The starting design is an antibody Fv that lies across the strands of a bacterial DUF7668 domain-containing protein. Its heavy chain (HC) and light chain (LC) are each numbered sequentially, and residues without a chain label belong to the target.

Target: MQRPSLDAAEADIIAFARAWVRFAAQHGLDEALGLIDRRDSDPPWSEAFVRAMSDDHFGDCQTCVITDPDAFSDLGVFAYRYNDDSGFAVDHDLAMNHQRSDFTAQFVFSKTPHGYAIYLEDIHVL

Starting design: VH: QVQLQQSGPELEKPGASVKISCKASGYISKKVFINWVKQSHGKSLEWIGLINIELGFSSYNQKFRGKATLTVDKSSSTAYMDLLSLTSEDSAVYFCARSVSRRSGFDYWGSGTPVTVSS VL: DIELTQSPAIMSASPGEKVTMTCSASSSVSYIHWYQQKSGTSPKRWIYDTSKLDSGVPGRFSGSGSGNSYSLTISSVEAEDDATYYCQQANQAPITFGSGTKVEIK

Co-folded model of the target and the binder:
């Protein structure tokens, strides 16, 4: 997966977030996390962590995590710009366990001299 | 209790600018957005944009880019909207409204700030 | 932009009647919100996430739908339901509203 350049349009930022969600659905969250950056203050993101969150929401009957977003044509996606032009945030609604869910993944794209640092800021229920 | 207190009515001449405030009280977190909505003559509602109170990031309706500028003062939990280069088409009631997610809608609304642009 | 078309624009009803209004989206959406606005007041969240009633909303109200077609139903209207009802999508920017359905109670 290619990171967006510092001169990328908002649409390219959104496309990266969606491509990352697709990759996570196809290859697993642990592999997808290797494609972006991590901070020491981040949650302990892992397959088990997201699966436990999914099981709590859907009950113990399902252990599937993130579903390929391309199976759904109408998942919500919203991009935000920081007023100081330091980067973007992107909310991408998630399908979980092969169905629509109340979960949203939030990404932060922070400008650096060398490109965007990209973090998974949160996965939360609305 | 969550409340949104808006600044009072404005009467301006064409070409002027106005700054409208929306002070949020109650629970404030990284999830709280203030949305701005224009209502012309008690009819249609148009979304202008939103701003995150704590983090200061925003999104605008393209129609209002260059017309509206959204800012925050997080120490006072106050959102602001500047309307620039006023014309009679900007005469409307402007609401601020809180949201905590796109899936919950706008759960609290301010009382509205009437803006009248008259020569 | 996702255009929301509300129908009818205006309706009249007598107390006790069932009324249904619709909100049609130009592109498929996952959820719709509804707001009630009485003359001279701010809108109030009424129904959110398609079918969830806000606190204090009477049980005679319901919301349903999916994709491109959504509805708000009042099973037995009361005088206090006299208002304009707006639908809203927030799936994608810009957030958009329908033009409203004005309900007049006779």
């Amino acid at each position: 997966m290619q990171r967006p350049s510092l001169d990328a349009a908002e649409a390219d930022i959104i496309a990266f977030a969606r491509a990352w969600v697709r990759f996570a659905a196809q290859h697993g969250l642990d592999e997808a996390l290797g494609l972006i950056d991590r901070r020491d203050s981040d949650p302990p993101w892992s397959e088990a962590f997201v699966r436990a969150m999914s099981d709590d929401h859907f009950g113990d009957c399902q252990t599937c995590v993130i579903t390929d977003p391309d199976a759904f044509s109408d998942l919500g996606v919203f991009a935000y710009r920081y007023n100081d032009d330091s980067g973007f945030a992107v909310d991408h609604d998630l399908a979980m366990n092969h169905q629509r869910s109340d979960f949203t993944a939030q990404f932060v794209f922070s400008k650096t001299p060398h490109g965007y640092a990209i973090y998974l800021e949160d996965i939360h229920v609305l | 209790q969550v409340q949104l207190q808006q600044s009072g009515p404005e009467l301006e001449k064409p070409g002027a600018s106005v700054k409208i405030s929306c002070k949020a009280s109650g629970y404030i977190s990284k999830k709280v957005f203030i949305n701005w909505v224009k209502q012309s003559h008690g009819k249609s509602l148009e979304w202008i944009g939103l701003i995150n109170i704590e983090l200061g990031f925003s999104s605008y309706n393209q129609k209002f880019r260059g017309k509206a500028t959204l800012t925050v003062d997080k120490s006072s939990s106050t959102a602001y909207m500047d309307l620039l280069s006023l014309t009679s088409e900007d005469s409307a009631v402007y609401f601020c409204a809180r949201s905590v997610s796109r899936r919950s809608g706008f759960d609290y609304w301010g009382s509205g700030t009437p803006v009248t642009v008259s020569s | 932009d996702i255009e929301l078309t509300q129908s009818p624009a205006i309706m009249s009803a007598s107390p006790g009647e069932k009324v249904t209004m619709t909100c049609s989206a130009s592109s498929s959406v996952s959820y719709i919100h509804w707001y009630q606005q009485k003359s001279g007041t701010s809108p109030k969240r009424w129904i959110y996430d398609t079918s969830k009633l806000d606190s204090g909303v009477p049980g005679r109200f319901s919301g349903s739908g999916s994709g491109n077609s959504y509805s708000l139903t009042i099973s037995s209207v009361e005088a206090e339901d006299d208002a304009t009802y707006y639908c809203q999508q927030a799936n994608q920017a810009p957030i958009t509203f329908g033009s409203g359905t004005k309900v007049e109670i006779k």

HC CDR-H2 pairs backbones with Arg81 and covers Tyr80 and Tyr82, while both chains surround Phe78. HC Arg102 and HC Arg103 reach an acidic patch formed by Asp91, Asp93 and Asp102, and the LC hydrogen-bonds to Asp74. All structures and binding outcomes here are computed, not measured.

The first design combines HC Val100→Asp + LC Asp54→Glu, neither site having a steady target contact. Our model estimates that the pair boosts binding, and it becomes the parent sequence, the base for further mutations. Neither new residue engages the target, but HC Gly56 now pairs backbones with Asn83, and HC Arg103 shifts from Asp102 toward Asp93. The benefit is probably indirect.

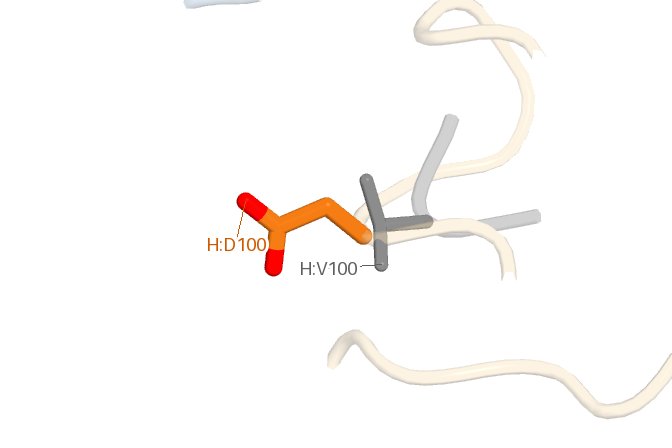
HC Val100→Asp has no target residue near enough to draw; close-ups show old side chains in gray, new ones in orange and target residues in blue. The close-ups each come from a single predicted structure, whose polar contacts are dashed; the description keeps to bonds found in a majority of the models.

HC Phe33→Trp + LC Tyr31→Phe alters a ring resting on Tyr80 and another that grazes Asp93. In this variant, predicted binding is far weaker than in the parent sequence. The tryptophan still meets Tyr80, but LC Phe31 makes no steady contact and HC Arg103 loses its salt bridge with Asp93. Either the larger ring or the missing hydroxyl could be responsible.

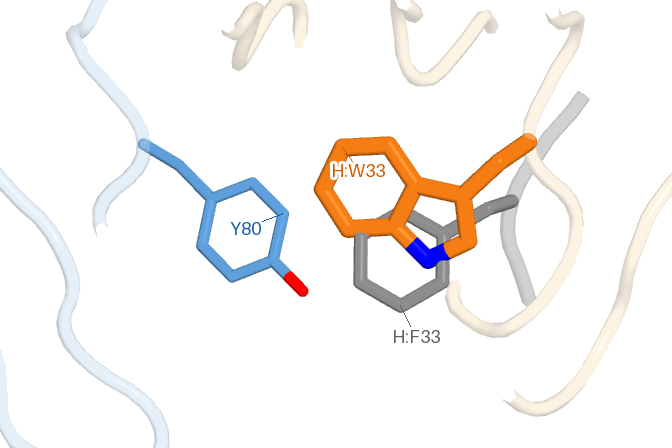
HC Phe33→Trp beside Tyr80.

In HC Leu50→Thr + HC Ser104→Thr, the original leucine lies against Tyr80 and the serine brushes Leu126. The pair leaves the antibody a weaker predicted binder. HC Thr50 keeps the Tyr80 contact, HC Thr104 has no steady partner, and HC Arg103 trades Asp93 for Asp102. A smaller, more polar residue may cover the tyrosine less well.

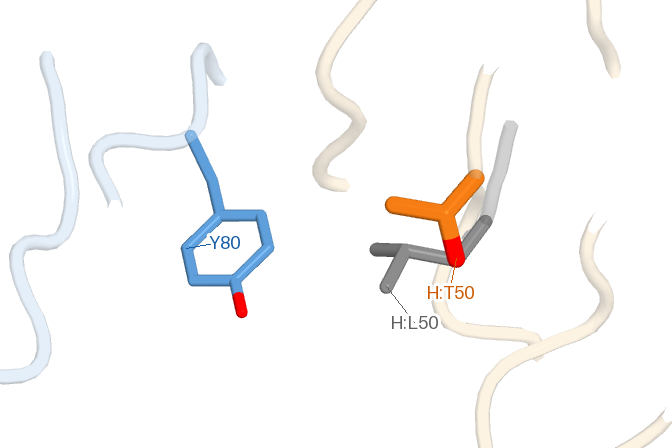
HC Leu50→Thr beside Tyr80.

Next comes HC Lys31→Tyr + HC Ser99→Asp, where the lysine leans on His124 and the serine has no steady contact. Our model estimates that binding diminishes. The tyrosine keeps His124 and hydrogen-bonds to Asp122, but HC Arg102 loses its salt bridges with Asp91 and Asp93, which may outweigh that gain.

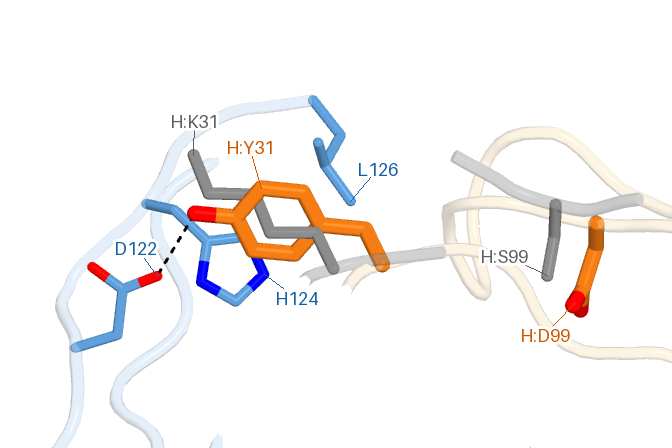
HC Lys31→Tyr + HC Ser99→Asp with Asp122, His124 and Leu126.

HC Leu50→Gln + HC Leu55→Val replaces one leucine against Tyr80 and another at the fringe of Tyr82. This variant's computed grip is weaker than the parent sequence's. Both new residues touch their respective tyrosines, but the HC Gly56 backbone pairing with Asn83 and the HC Arg103 bridge to Asp93 are lost. A polar amide may suit Tyr80 poorly, though the two mutations cannot be separated.

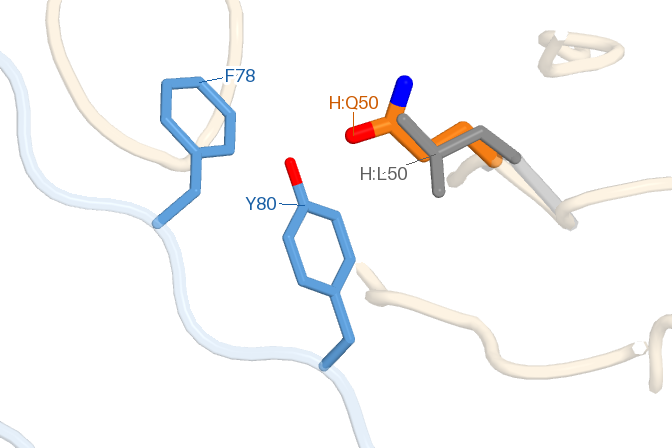
HC Leu50→Gln near Phe78 and Tyr80.

HC Ser58→Asp changes a serine that pairs backbones with Arg81 and hydrogen-bonds to Asn83. It leaves the antibody a weaker binder in the prediction. The aspartate keeps the pairing and adds a salt bridge with Arg81, but both it and the HC Leu70 backbone let go of Asn83. This spot seems to suit a neutral hydroxyl better than a charge, even a complementary one.

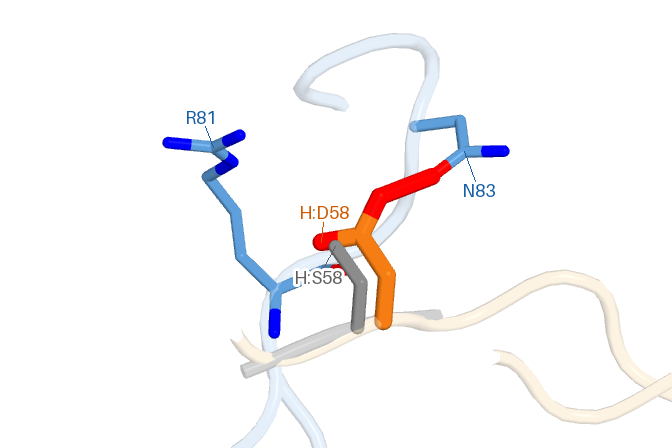
HC Ser58→Asp with Arg81 and Asn83.

HC Phe33→Trp + LC Ala93→Val enlarges residues that touch Tyr80 and Phe78, respectively. Our model estimates a large loss of binding and cannot place the antibody reliably, so there are no new contacts to read. Crowding is plausible, and HC Trp33 is suspect because both designs containing it fare badly, but it is never tested alone.

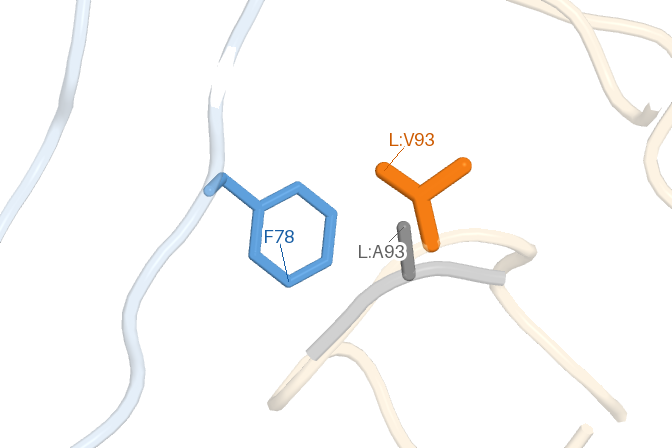
LC Ala93→Val beside Phe78.

HC Lys31→Tyr now appears by itself, replacing the lysine against His124. Predicted binding is stronger than in the parent sequence, and the mutation is carried forward. The ring lies against His124 and Asp122 and hydrogen-bonds to the latter, a pairing of surface coverage and polarity that likely explains the gain. The earlier loss therefore points to HC Ser99→Asp, whose charge may disturb the loop carrying HC Arg102.

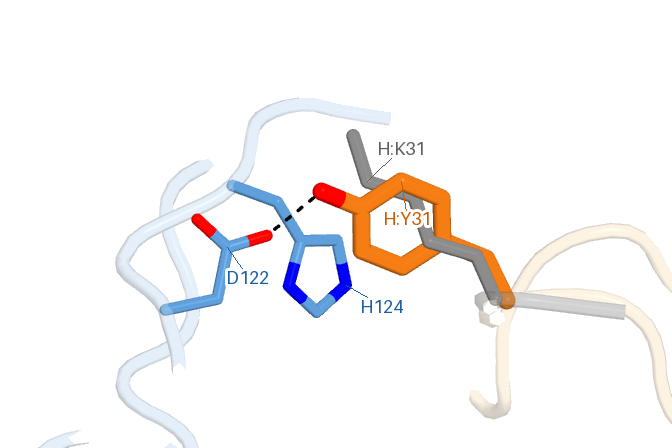
HC Lys31→Tyr with Asp122 and His124.

In HC Gly56→Glu + HC Phe57→Tyr, the glycine pairs backbones with Asn83 and the phenylalanine covers Tyr80, Tyr82 and Ala89. The pair makes the antibody a stronger predicted binder, and both join the parent sequence. Those contacts persist, the new hydroxyl reaches Gln106, and HC Arg65 forms a salt bridge with Glu10. Either mutation might help seat CDR-H2.

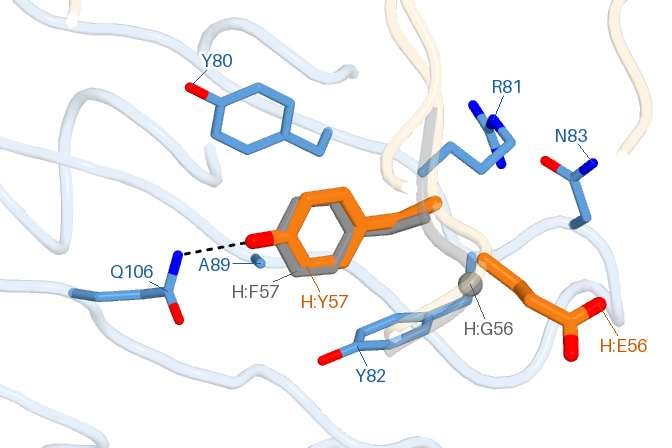
HC Gly56→Glu + HC Phe57→Tyr with Tyr80, Tyr82, Asn83, Ala89 and Gln106.

HC Leu50→Ile + HC Ser58→Ile changes the leucine on Tyr80 and the serine bonded to Arg81 and Asn83. Our model estimates that this sharply diminishes binding. The Tyr80 contact and backbone pairing survive, but HC Ile58 only presses against Asn83, which also loses its bond to HC Leu70. A hydrocarbon beside that polar amide is a likely cost.

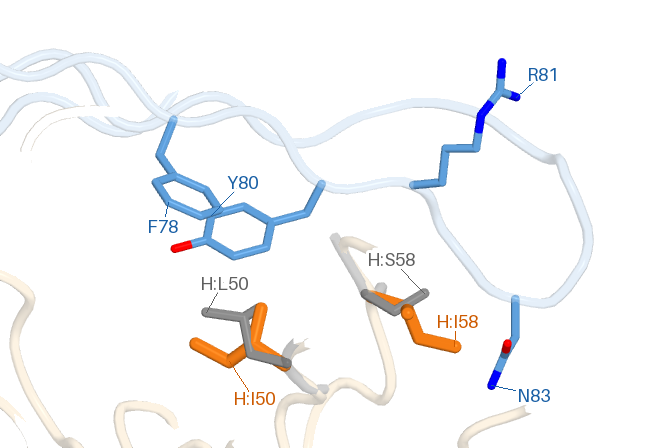
HC Leu50→Ile + HC Ser58→Ile with Phe78, Tyr80, Arg81 and Asn83.

HC Leu50→Ile + HC Arg102→Pro couples the same leucine mutation with replacement of an arginine that contacts Phe78, bridges to Asp93 and hydrogen-bonds to Thr104. Modelled binding is weaker than in the parent sequence. Proline retains only Phe78, and HC Arg103 takes over Asp93. That substitute may compensate only partly, although the isoleucine could also contribute.

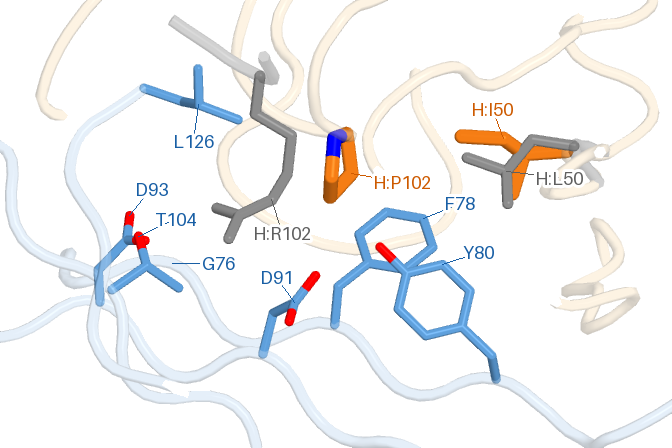
HC Arg102→Pro + HC Leu50→Ile with Phe78, Tyr80, Asp91, Asp93 and Thr104.

HC Ser58→Val alone replaces the serine that bonds to Arg81 and Asn83. It leaves the antibody a much weaker predicted binder. Valine keeps the backbone pairing and touches both residues, but its side chain cannot hydrogen-bond, and HC Glu56 loses its own pairing with Asn83. A nonpolar side chain here appears sufficient to unsettle the loop.

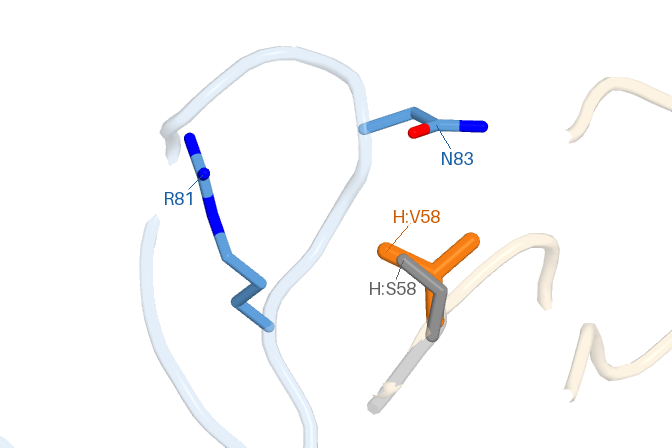
HC Ser58→Val with Arg81 and Asn83.

HC Tyr57→Met + HC Ser58→Thr changes that serine along with the ring touching Tyr80, Tyr82, Ala89 and Gln106. Our model estimates little change in binding, and the parent sequence stays. Methionine still covers both tyrosines, while threonine keeps the Arg81 pairing without the Asn83 hydrogen bond. Since threonine is about valine's size, polarity at HC 58 may matter more than that particular bond.

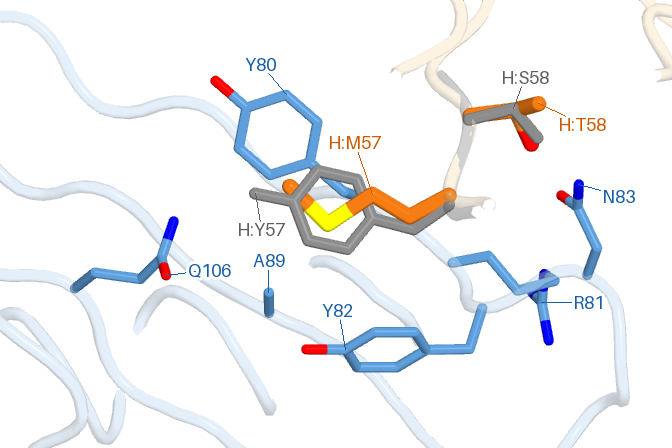
HC Tyr57→Met + HC Ser58→Thr with Tyr80, Arg81, Tyr82 and Asn83.

HC Tyr57→Phe removes the hydroxyl that reaches Gln106. Predicted binding is about as strong as in the parent sequence, which keeps its tyrosine. Phenylalanine still covers Tyr80, Tyr82 and Ala89, so the hydrogen bond seems dispensable. This suggests that HC Gly56→Glu supplied most of the earlier pair's gain, though no steady contact of its side chain explains why.

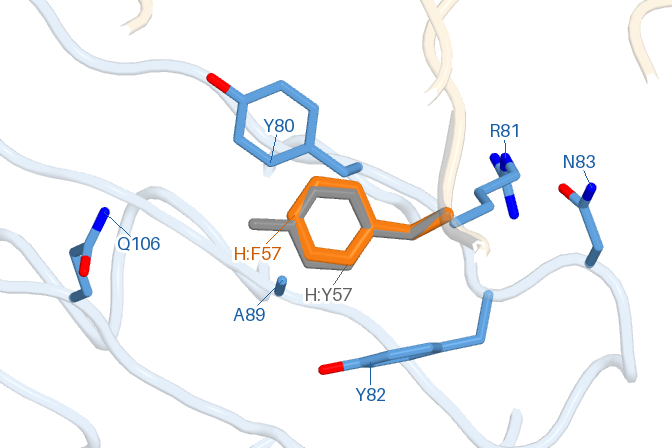
HC Tyr57→Phe with Tyr80, Tyr82, Ala89 and Gln106.

HC Ser58→Thr + HC Arg102→Gly + LC Ile95→Leu alters the serine at Arg81 and Asn83, the arginine at Phe78, Asp93 and Thr104, and an isoleucine against Phe78. The combination leaves a far weaker predicted binder. Threonine keeps only its backbone pairing, leucine holds Phe78, and glycine merely skims Leu126. Threonine was tolerated before, so losing the arginine is the likeliest cause, even with HC Arg103 moving onto Phe78 and Asp93.

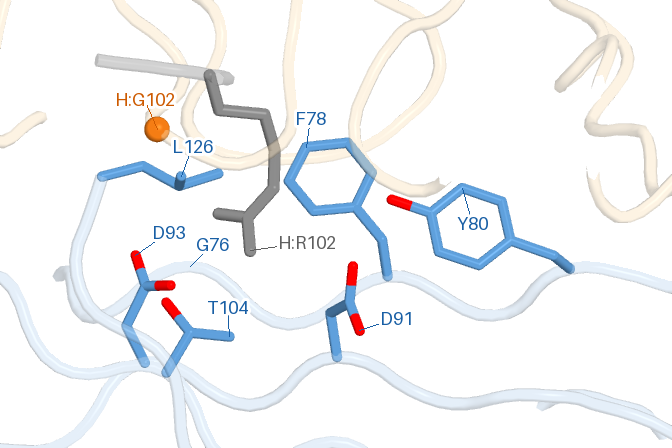
HC Arg102→Gly near Phe78, Tyr80, Asp91, Asp93, Thr104 and Leu126.

HC Leu55→Met + HC Ser101→Asp + LC Asn91→Lys replaces residues in light contact with Tyr82, Leu126 and the Asp74–Phe78 stretch, respectively. Our model estimates that the trio boosts binding, and it is adopted. The methionine remains peripheral, while the aspartate hydrogen-bonds to His124 and rests on Leu126. The lysine runs along Leu75 and Gly76, bonds to the Asp74 backbone and forms a salt bridge with Asp93. Firming up loose contacts probably helps, but no mutation can be credited alone.

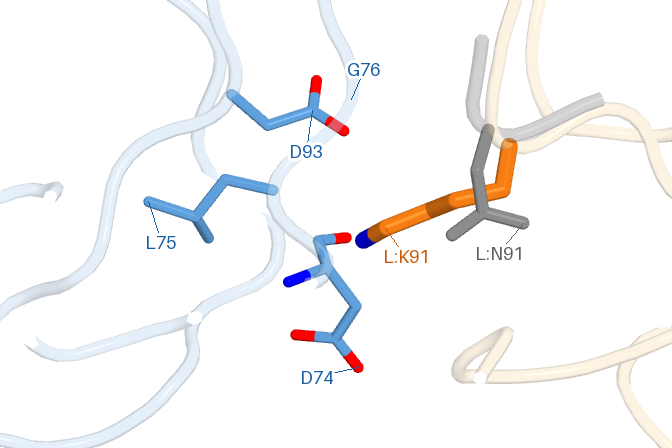
LC Asn91→Lys with Asp74, Leu75, Gly76 and Asp93.

This last design is the best overall, with a confidently modelled interface and far stronger predicted binding than the start. It carries HC Lys31→Tyr + Leu55→Met + Gly56→Glu + Phe57→Tyr + Val100→Asp + Ser101→Asp, and LC Asp54→Glu + Asn91→Lys.

Final design: VH: QVQLQQSGPELEKPGASVKISCKASGYISKYVFINWVKQSHGKSLEWIGLINIEMEYSSYNQKFRGKATLTVDKSSSTAYMDLLSLTSEDSAVYFCARSDDRRSGFDYWGSGTPVTVSS VL: DIELTQSPAIMSASPGEKVTMTCSASSSVSYIHWYQQKSGTSPKRWIYDTSKLESGVPGRFSGSGSGNSYSLTISSVEAEDDATYYCQQAKQAPITFGSGTKVEIK

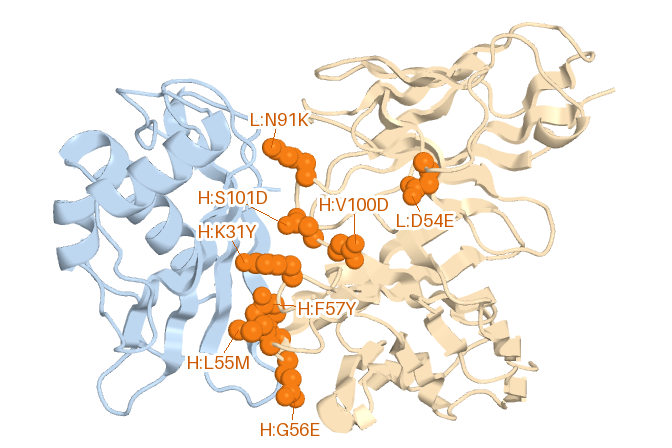
The final complex, with the target in pale blue, the binder in pale orange and side chains that differ from the start as orange spheres.

The predictions favor a binder that covers Phe78, Tyr80 and Tyr82 with closely fitting hydrophobic side chains: HC Phe33, HC Leu50, LC Ala93, LC Ile95, and an aromatic or possibly methionine at HC 57. Backbone pairing with Arg81 and Asn83 is best supported by glutamate at HC 56 and a small hydroxyl residue at HC 58. The acidic patch around Asp91 and Asp93 suits long positive side chains at HC 102, HC 103 and LC 91, while the Asp122–His124 edge suits tyrosine at HC 31 and accepts aspartate at HC 101.

The clearest things to avoid are nonpolar or acidic residues at HC 58 and aspartate at HC 99. Enlarging HC Phe33 and replacing HC Leu50 or HC Arg102 also look unfavorable, though that evidence comes only from combined mutations.